# An antibody Fv against RelE, one side chain after another

We begin with an antibody Fv modelled against the helices and N-terminal strand of RelE, an addiction module toxin from the Patescibacteria group. Every structure here is computed, and every verdict on binding comes from a prediction, with nothing measured.

Here is the target: MNLSYTPQAVKQIQKLPQAEKKKVIRKLELLVTDPKVGKPLKGELEGLYSLRAWPYRIIYKIKSSTIIIYSVAHRQSAYRK

And here is the starting design: VH: QVQLQESGPGLVKPSETLSLTCTVSGFSVSSYSLHWVRQAPGKGLEWLGVIYPSGSTNYNTPFTSRLTISVDTSKNQFSLKLSSVTAADTAVYYCARYSGIVIAHWGQGTLVTVSS VL: EIVLTQSPDFQSVTPKEKVTITCRASQSVIFALHWYQQKPDQSPKLLIKHAWDPMSGIPSRFSGSGSGTDFTLTINSLEAEDAATYYCQQNLAYPYTFGQGTKLEIK

A model of the two together, with the target as the first chain:
Amino acid sequence: MNLSYTPQAVKQIQKLPQAEKKKVIRKLELLVTDPKVGKPLKGELEGLYSLRAWPYRIIYKIKSSTIIIYSVAHRQSAYRK
Amino acid sequence: QVQLQESGPGLVKPSETLSLTCTVSGFSVSSYSLHWVRQAPGKGLEWLGVIYPSGSTNYNTPFTSRLTISVDTSKNQFSLKLSSVTAADTAVYYCARYSGIVIAHWGQGTLVTVSS
Amino acid sequence: EIVLTQSPDFQSVTPKEKVTITCRASQSVIFALHWYQQKPDQSPKLLIKHAWDPMSGIPSRFSGSGSGTDFTLTINSLEAEDAATYYCQQNLAYPYTFGQGTKLEIK
């Protein structure tokens, strides 16, 4: 699977402390090998998945051979978009 | 053990089609994104394109009209065809495979010379 | 297209010295910046992935740092075997691109 990023996700990852970037990168490596490892979301976010990189959540969509990273945000705000 | 090996003609005439095959072992061509990269003598590395397990491709902009990357799952091979070649296409050609989210496995490379 | 500009293009270095190679991206690639070593007549070898993460078996004298647009490959206490050309590469967005290369020679 390939990764792509929304502009929002790029900005959010860039702002993370280095230790948190490392956790996110490891989760993205897992995601490429097991795209359905995250929790499927419901309601307005249906069609998206959530993967924990505590205290952050990675929100993503699976489209053909690409995983689209929508956001990487603190768990309190991860689901607002 | 993951291995990739390029093969094909070392000499191609101008205006003809450059055709290369990458034979792989230790993995299935249907399971990974597969890349071609080239390097003109004394020059830097240039990414040419990728083919995905789905069969979808993405080609570097200058090559969109001339480049075809394809897979033969029965032979565990993938290939490159570059049409209408000129001397500027003289290069060492590498096939390569993704590992995780990076290109980590490279073939040995094969020199293709475009000359009359 | 994301352009990667390396500095310097060439450097002649004494063994045991510290070497710093920079790579500047024309727009943010966040962590999607990787470093390759290529010795004469060899295939490129991935040294550092994700700006900072060394590949298994890479000597500890190699390290990477940076994020966004400015990245650095550092070789602490250069060894003769490190004479090679070094490339940065981004895979945030297609087309994937390489820097122009930095050639290191040993004095």

Numbering is sequential along each chain. Binder residues are marked heavy or light, and the rest belong to RelE.

The light chain covers the helices. Light I30 and light F31 meet a largely hydrophobic patch around I13, while the light CDR2 region faces K22, I25, R26 and E29. Heavy I101 lies against L3, E29 and V32, and heavy Y52 reaches N2 and the loop residue S65. We compare each mutant with the reference, meaning the best design so far.

## The light chain on the helices

Our first mutant combines light W52->T and light D53->W. The original tryptophan rests on K22 and I25, and the aspartate forms a salt bridge with R26 while sitting near the like charge of E29.

The modelled interface is about unchanged, so we keep the reference. Light T52 makes no lasting contact, but light W53 covers K22, I25 and R26. Framework hydrogen bonds to Q14 and K21 are lost. The new tryptophan plausibly stands in for the old one.

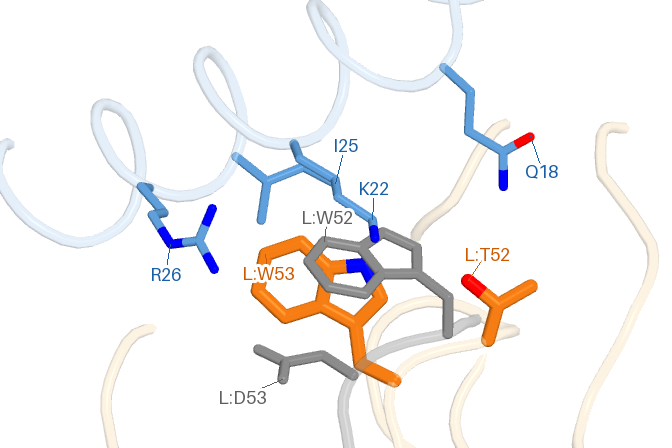
Light W52->T and light D53->W beside Q18, K22, I25 and R26, with old side chains gray, new ones orange and target residues blue. Only one of the repeated predictions is pictured each time, with dashes for its possible hydrogen bonds; a bond that most other predictions lack is treated as absent in the text.

Now take light I30->E, in CDR1. The isoleucine nestles among Y5 on the strand and V10, I13 and Q14 on a helix.

The modelled interface deteriorates sharply. The mutant cannot be placed reliably, so we have no new contacts to read. The likely trouble is the cost of burying a carboxylate on a mostly nonpolar surface.

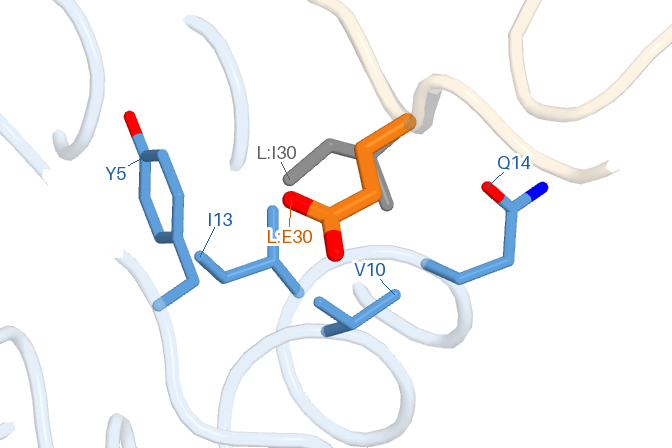
Light I30->E, laid onto the reference pose, with Y5, V10, I13 and Q14.

Next we pair light K49->E with light D53->Q. The framework lysine forms a salt bridge with E29 and the aspartate forms one with R26, though each also lies near a like charge.

Here the modelled interface deteriorates badly, and no dependable pose emerges. Giving up both charge pairs while putting an acid near E29 may be responsible, but we cannot separate the replacements.

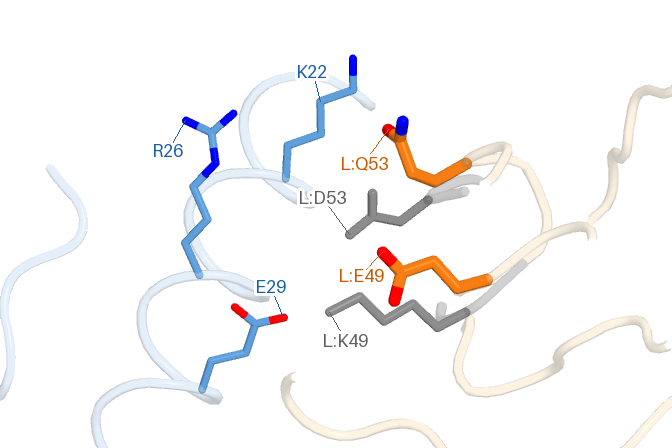
Light K49->E and light D53->Q with K22, R26 and E29.

What about light W52->F? This keeps an aromatic ring where tryptophan leans on K22 and I25.

The modelled interface deteriorates, leaving the binder's position uncertain. Phenylalanine is smaller, and this time no neighbouring tryptophan is supplied. Perhaps this stretch of helix needs the broad face of an indole.

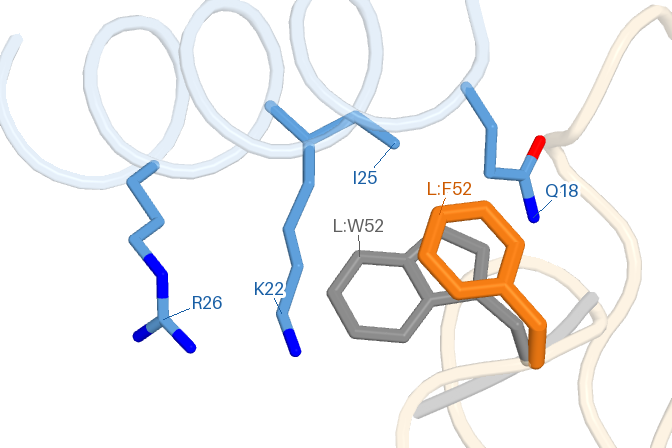
Light W52->F beside Q18, K22, I25 and R26.

Light I30->V removes a single carbon from the side chain that touches Y5, V10, I13 and Q14.

With valine, the modelled interface deteriorates and the pose is too doubtful to interpret. Since valine is also branched and hydrophobic, we can infer that reach matters here as well as chemistry.

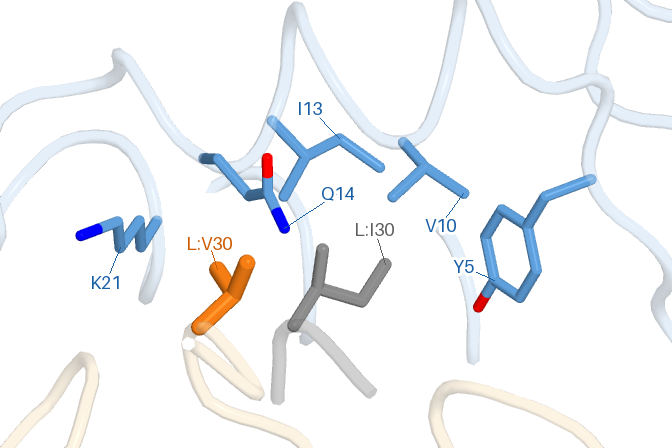
Light I30->V among Y5, V10, I13, Q14 and K21.

## The serine loop, the N-terminal strand and light CDR2

We cross to heavy CDR2 for heavy S56->E. The serine has no consistent contact with RelE.

The modelled interface improves greatly, and this mutant becomes the reference. Heavy E56 hydrogen-bonds to S64 and S65, including the backbone of S65. Glutamate apparently spans a gap that serine cannot, and its carboxylate is a good acceptor for the loop's hydroxyl and amide groups.

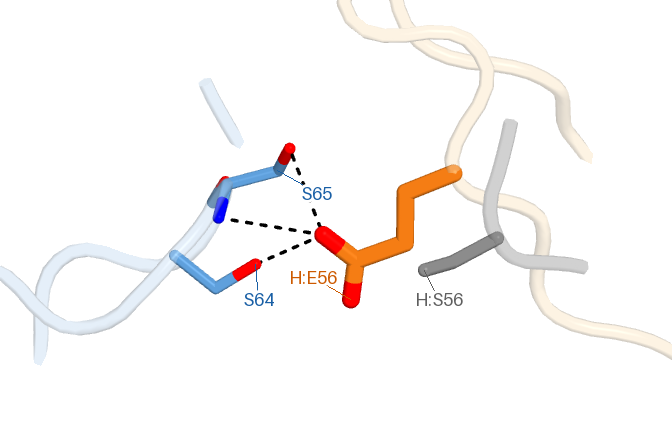
Heavy S56->E with S64 and S65.

On that background come light W52->Q and light L92->K. In this reference the tryptophan touches K22, and the leucine, in CDR3, sits against Y5.

Together they make the modelled interface deteriorate. Light Q52 hydrogen-bonds to Q18, light K92 still meets Y5, and light I30 regains contact with Y5. Exchanging nonpolar surface for flexible polar side chains may cost more than the hydrogen bond returns, though either replacement could be responsible.

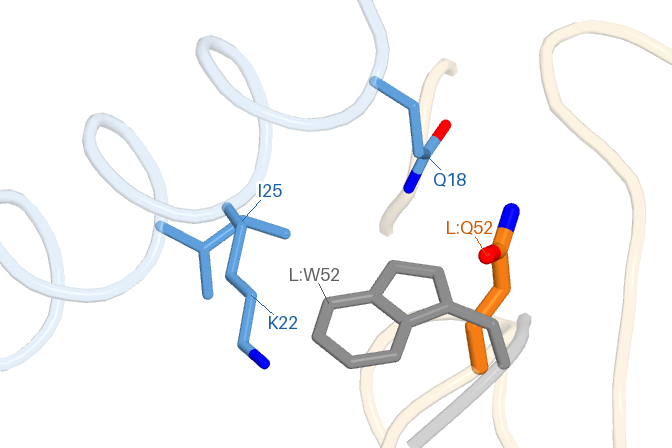
Light W52->Q with Q18, K22 and I25.

Another mutant joins heavy Y52->F to light L92->R. The tyrosine lies against N2 and S65, and the leucine against Y5.

The modelled interface deteriorates. Heavy F52 keeps the same partners, whereas light R92 only grazes L3, Y5 and V10. Light I30 picks up Y5 and Q14. Looser packing by the arginine is a reasonable suspect, but the missing tyrosine hydroxyl could matter too.

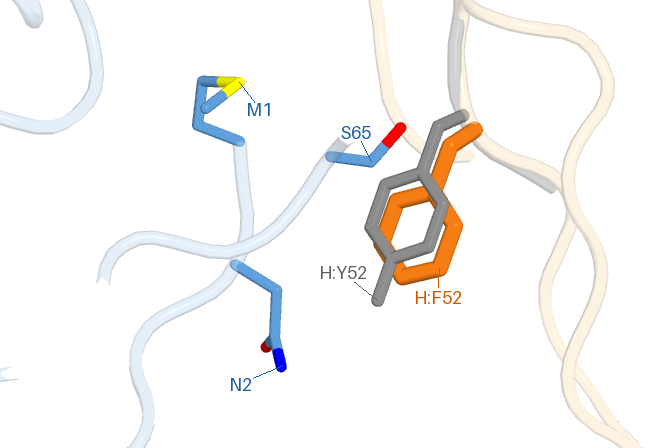
Heavy Y52->F beside M1, N2 and S65.

Consider heavy S33->N, at a CDR1 position where serine has no steady partner.

The modelled interface holds about level, and the reference stays. Asparagine does reach the backbone of M1 with a hydrogen bond. Such a bond may do little more than repay the loss of bonds to water.

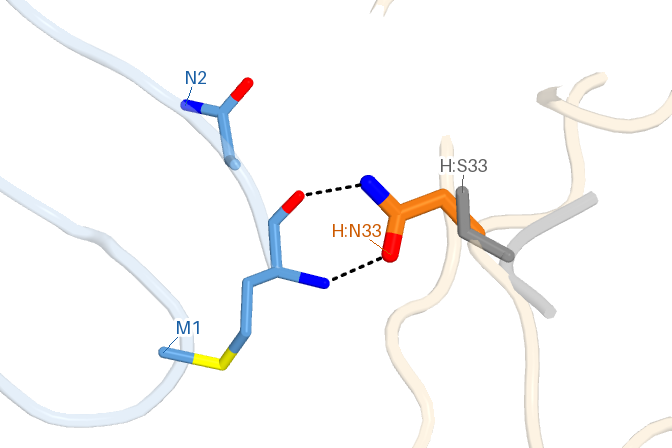
Heavy S33->N near M1 and N2.

Back in light CDR2, light A51->V enlarges a residue that has no regular contact with the target.

The modelled interface improves, so we carry the valine forward alongside heavy E56. It makes no regular contact either, and its own interactions cannot explain the result. Elsewhere, light I30 gains Y5 and Q14, light F31 gains K21, and light H50 loses its hydrogen bond to E29. The extra bulk may adjust how the neighbouring loops sit.

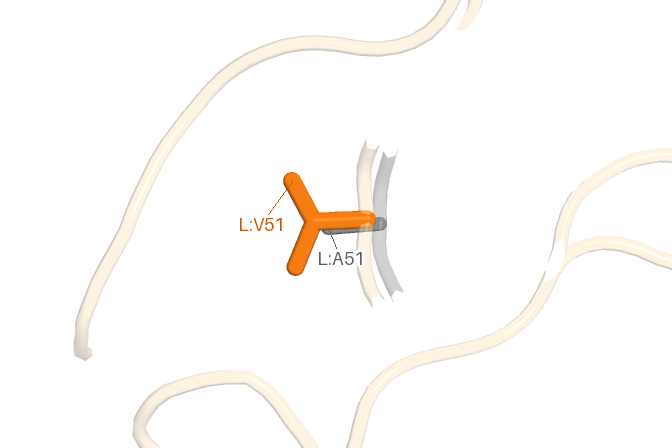
Light A51->V, with no target residue close enough to draw.

Now for heavy E56->R, which reverses the charge of the side chain hydrogen-bonded to S64 and S65.

The modelled interface deteriorates steeply. Arginine merely brushes S64 and the hydrogen bonds are gone, although light W52 adds contact with I25. Arginine has length to spare but is a hydrogen-bond donor, which suggests that this loop wants an acceptor.

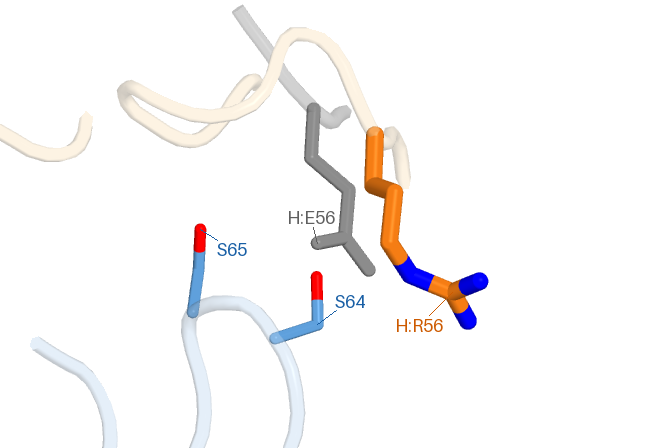
Heavy E56->R with S64 and S65.

## The helical face and its flanks

We apply light I30->E to the current reference, where the isoleucine again contacts Y5, V10, I13 and Q14.

As before, the modelled interface deteriorates severely and no trustworthy pose is found. The replacements carried so far do not seem to offset a charge in this hydrophobic patch.

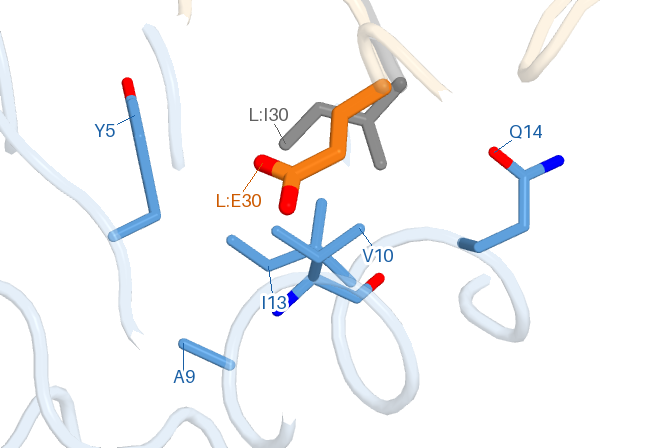
Light I30->E, overlaid on the reference pose, with Y5, A9, V10, I13 and Q14.

Light W52->F also returns, with the tryptophan now spread across Q18, K21 and K22.

The deterioration of the modelled interface is large this time. Phenylalanine touches K22 and I25 but misses Q18 and K21. That fits the idea that a larger ring system better covers the long aliphatic stems of these polar residues.

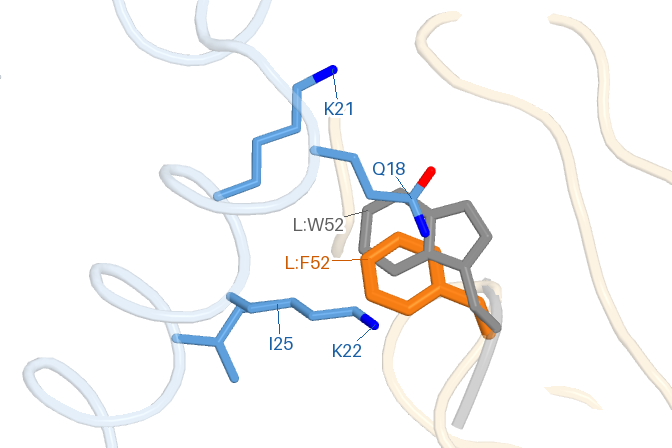
Light W52->F against Q18, K21, K22 and I25.

The next mutant has light F31->L and light L92->I. The phenylalanine is surrounded by I13, K21, V24, I25 and L28, while the leucine touches Y5 and V10.

The modelled interface deteriorates drastically, and the binder has no well-defined placement. Both new side chains are hydrophobic, so shape is the likely issue: one position loses a flat ring and the other branches closer to the backbone. We cannot say which matters more.

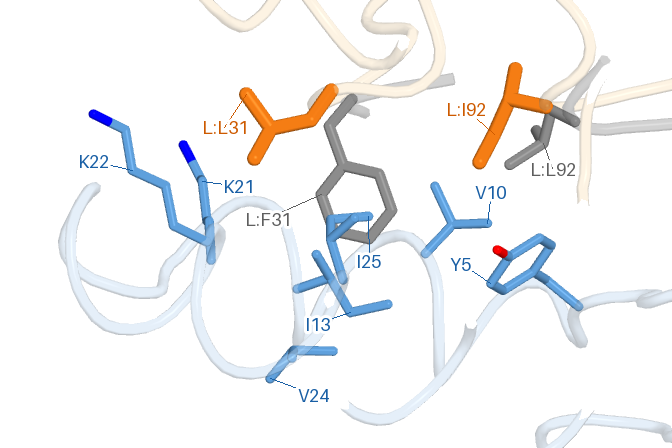
Light F31->L and light L92->I with Y5, V10, I13, K21, V24 and I25.

Then we combine heavy E56->Y with light I30->M. The glutamate bonds to S64 and S65, and the isoleucine fits against Y5, V10, I13 and Q14.

This pair makes the modelled interface deteriorate greatly, with no credible pose to inspect. Tyrosine lacks the carboxylate, and methionine puts a flexible chain in place of a compact, branched one. Either change, or both, could account for the loss.

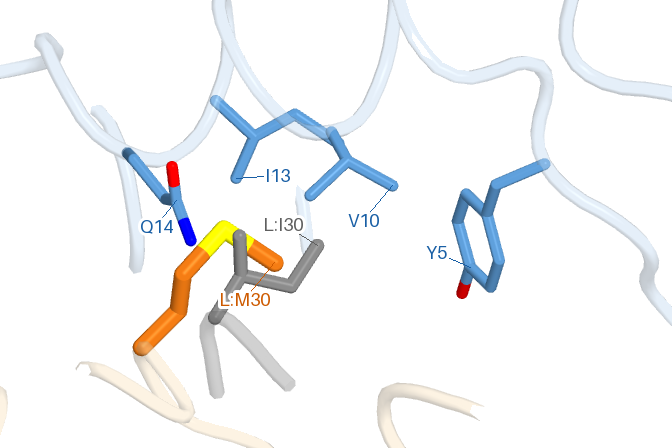
Light I30->M among Y5, V10, I13 and Q14.

## The N-terminus and the patch around I25

Here heavy S33->N appears together with light Y94->L. In the reference, the serine only skims M1, while the CDR3 tyrosine lies against N2 and hydrogen-bonds to it.

The modelled interface improves, and both replacements enter the reference. Heavy N33 bonds to the M1 backbone, while light L94 hardly reaches N2. Heavy Y52 gains contact with M1, heavy E56 settles against S65, and light K49 loses its salt bridge with E29.

The asparagine alone makes little difference on an earlier reference, so the leucine or the combination may let the heavy chain sit more snugly. Without a leucine-only mutant, we cannot assign the credit.

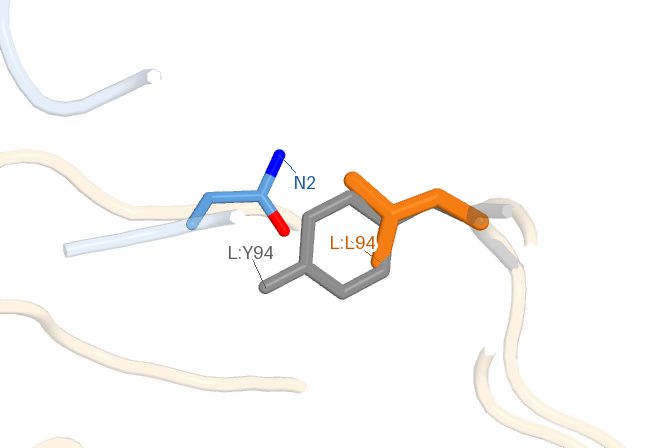
Light Y94->L beside N2.

Light F31->H changes the ring that sits among I13, K21, V24, I25 and L28.

The modelled interface deteriorates by a wide margin. Histidine retains only I25, and light I30 loses Y5, although the salt bridge from light K49 to E29 returns. A smaller, more polar ring probably fills this hydrophobic site poorly.

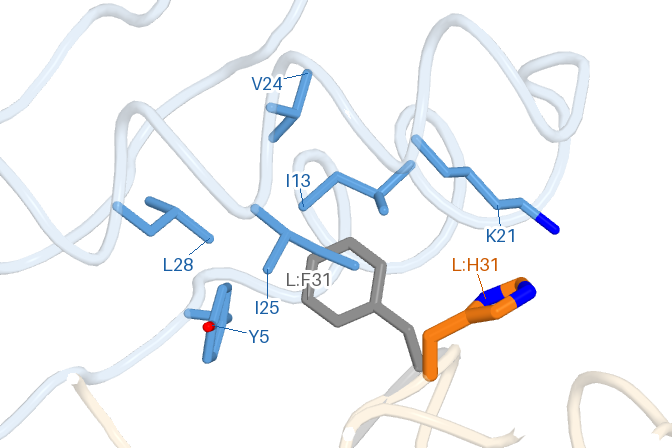
Light F31->H with Y5, I13, K21, V24, I25 and L28.

## What RelE asks of a binder

The best design of the series carries heavy S33->N, heavy S56->E, light A51->V and light Y94->L. Its modelled interface is greatly improved over the start and is predicted with confidence.

Its sequence is: VH: QVQLQESGPGLVKPSETLSLTCTVSGFSVSSYNLHWVRQAPGKGLEWLGVIYPSGETNYNTPFTSRLTISVDTSKNQFSLKLSSVTAADTAVYYCARYSGIVIAHWGQGTLVTVSS VL: EIVLTQSPDFQSVTPKEKVTITCRASQSVIFALHWYQQKPDQSPKLLIKHVWDPMSGIPSRFSGSGSGTDFTLTINSLEAEDAATYYCQQNLALPYTFGQGTKLEIK

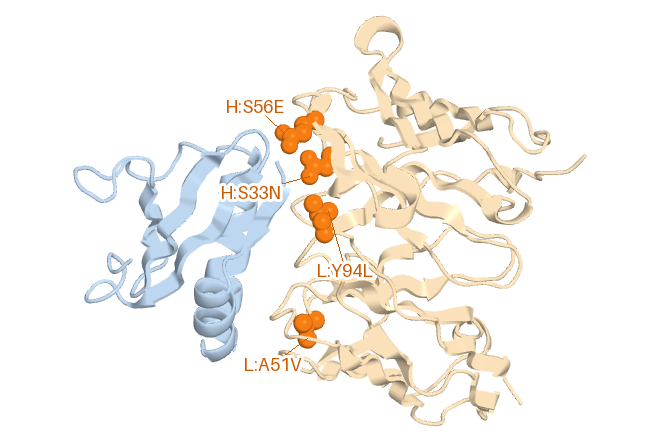
The whole final complex, with the target pale blue, the binder pale orange and side chains that differ from the start as orange spheres.

On the helices, the predictions favor closely fitted hydrophobic side chains: isoleucine at light 30 against Y5, V10, I13 and Q14, and phenylalanine at light 31 among I13, V24, I25 and L28. They also favor a tryptophan over K22, supplied here by light 52. Leucine at light 92 covers Y5, though it is only ever replaced alongside another residue. Heavy I101 adds packing around L3 and V32 and is never varied.

At the S64 and S65 loop, they favor an acceptor with reach, namely glutamate at heavy 56. At the N-terminus, where heavy Y52 and light Y96 meet N2, they favor heavy N33 paired with light L94. Valine at light 51 appears to help indirectly.

The predictions argue against charge or a shorter side chain at light 30, a polar ring at light 31, shrinking light 52 without a tryptophan next door, and arginine at heavy 56. The salt bridges to R26 and E29 each appear dispensable, but reversing light K49 while neutralizing light D53 is strongly disfavored. Above all, the models prefer a binder that fills the hydrophobic patch snugly and offers the serine loop a carboxylate.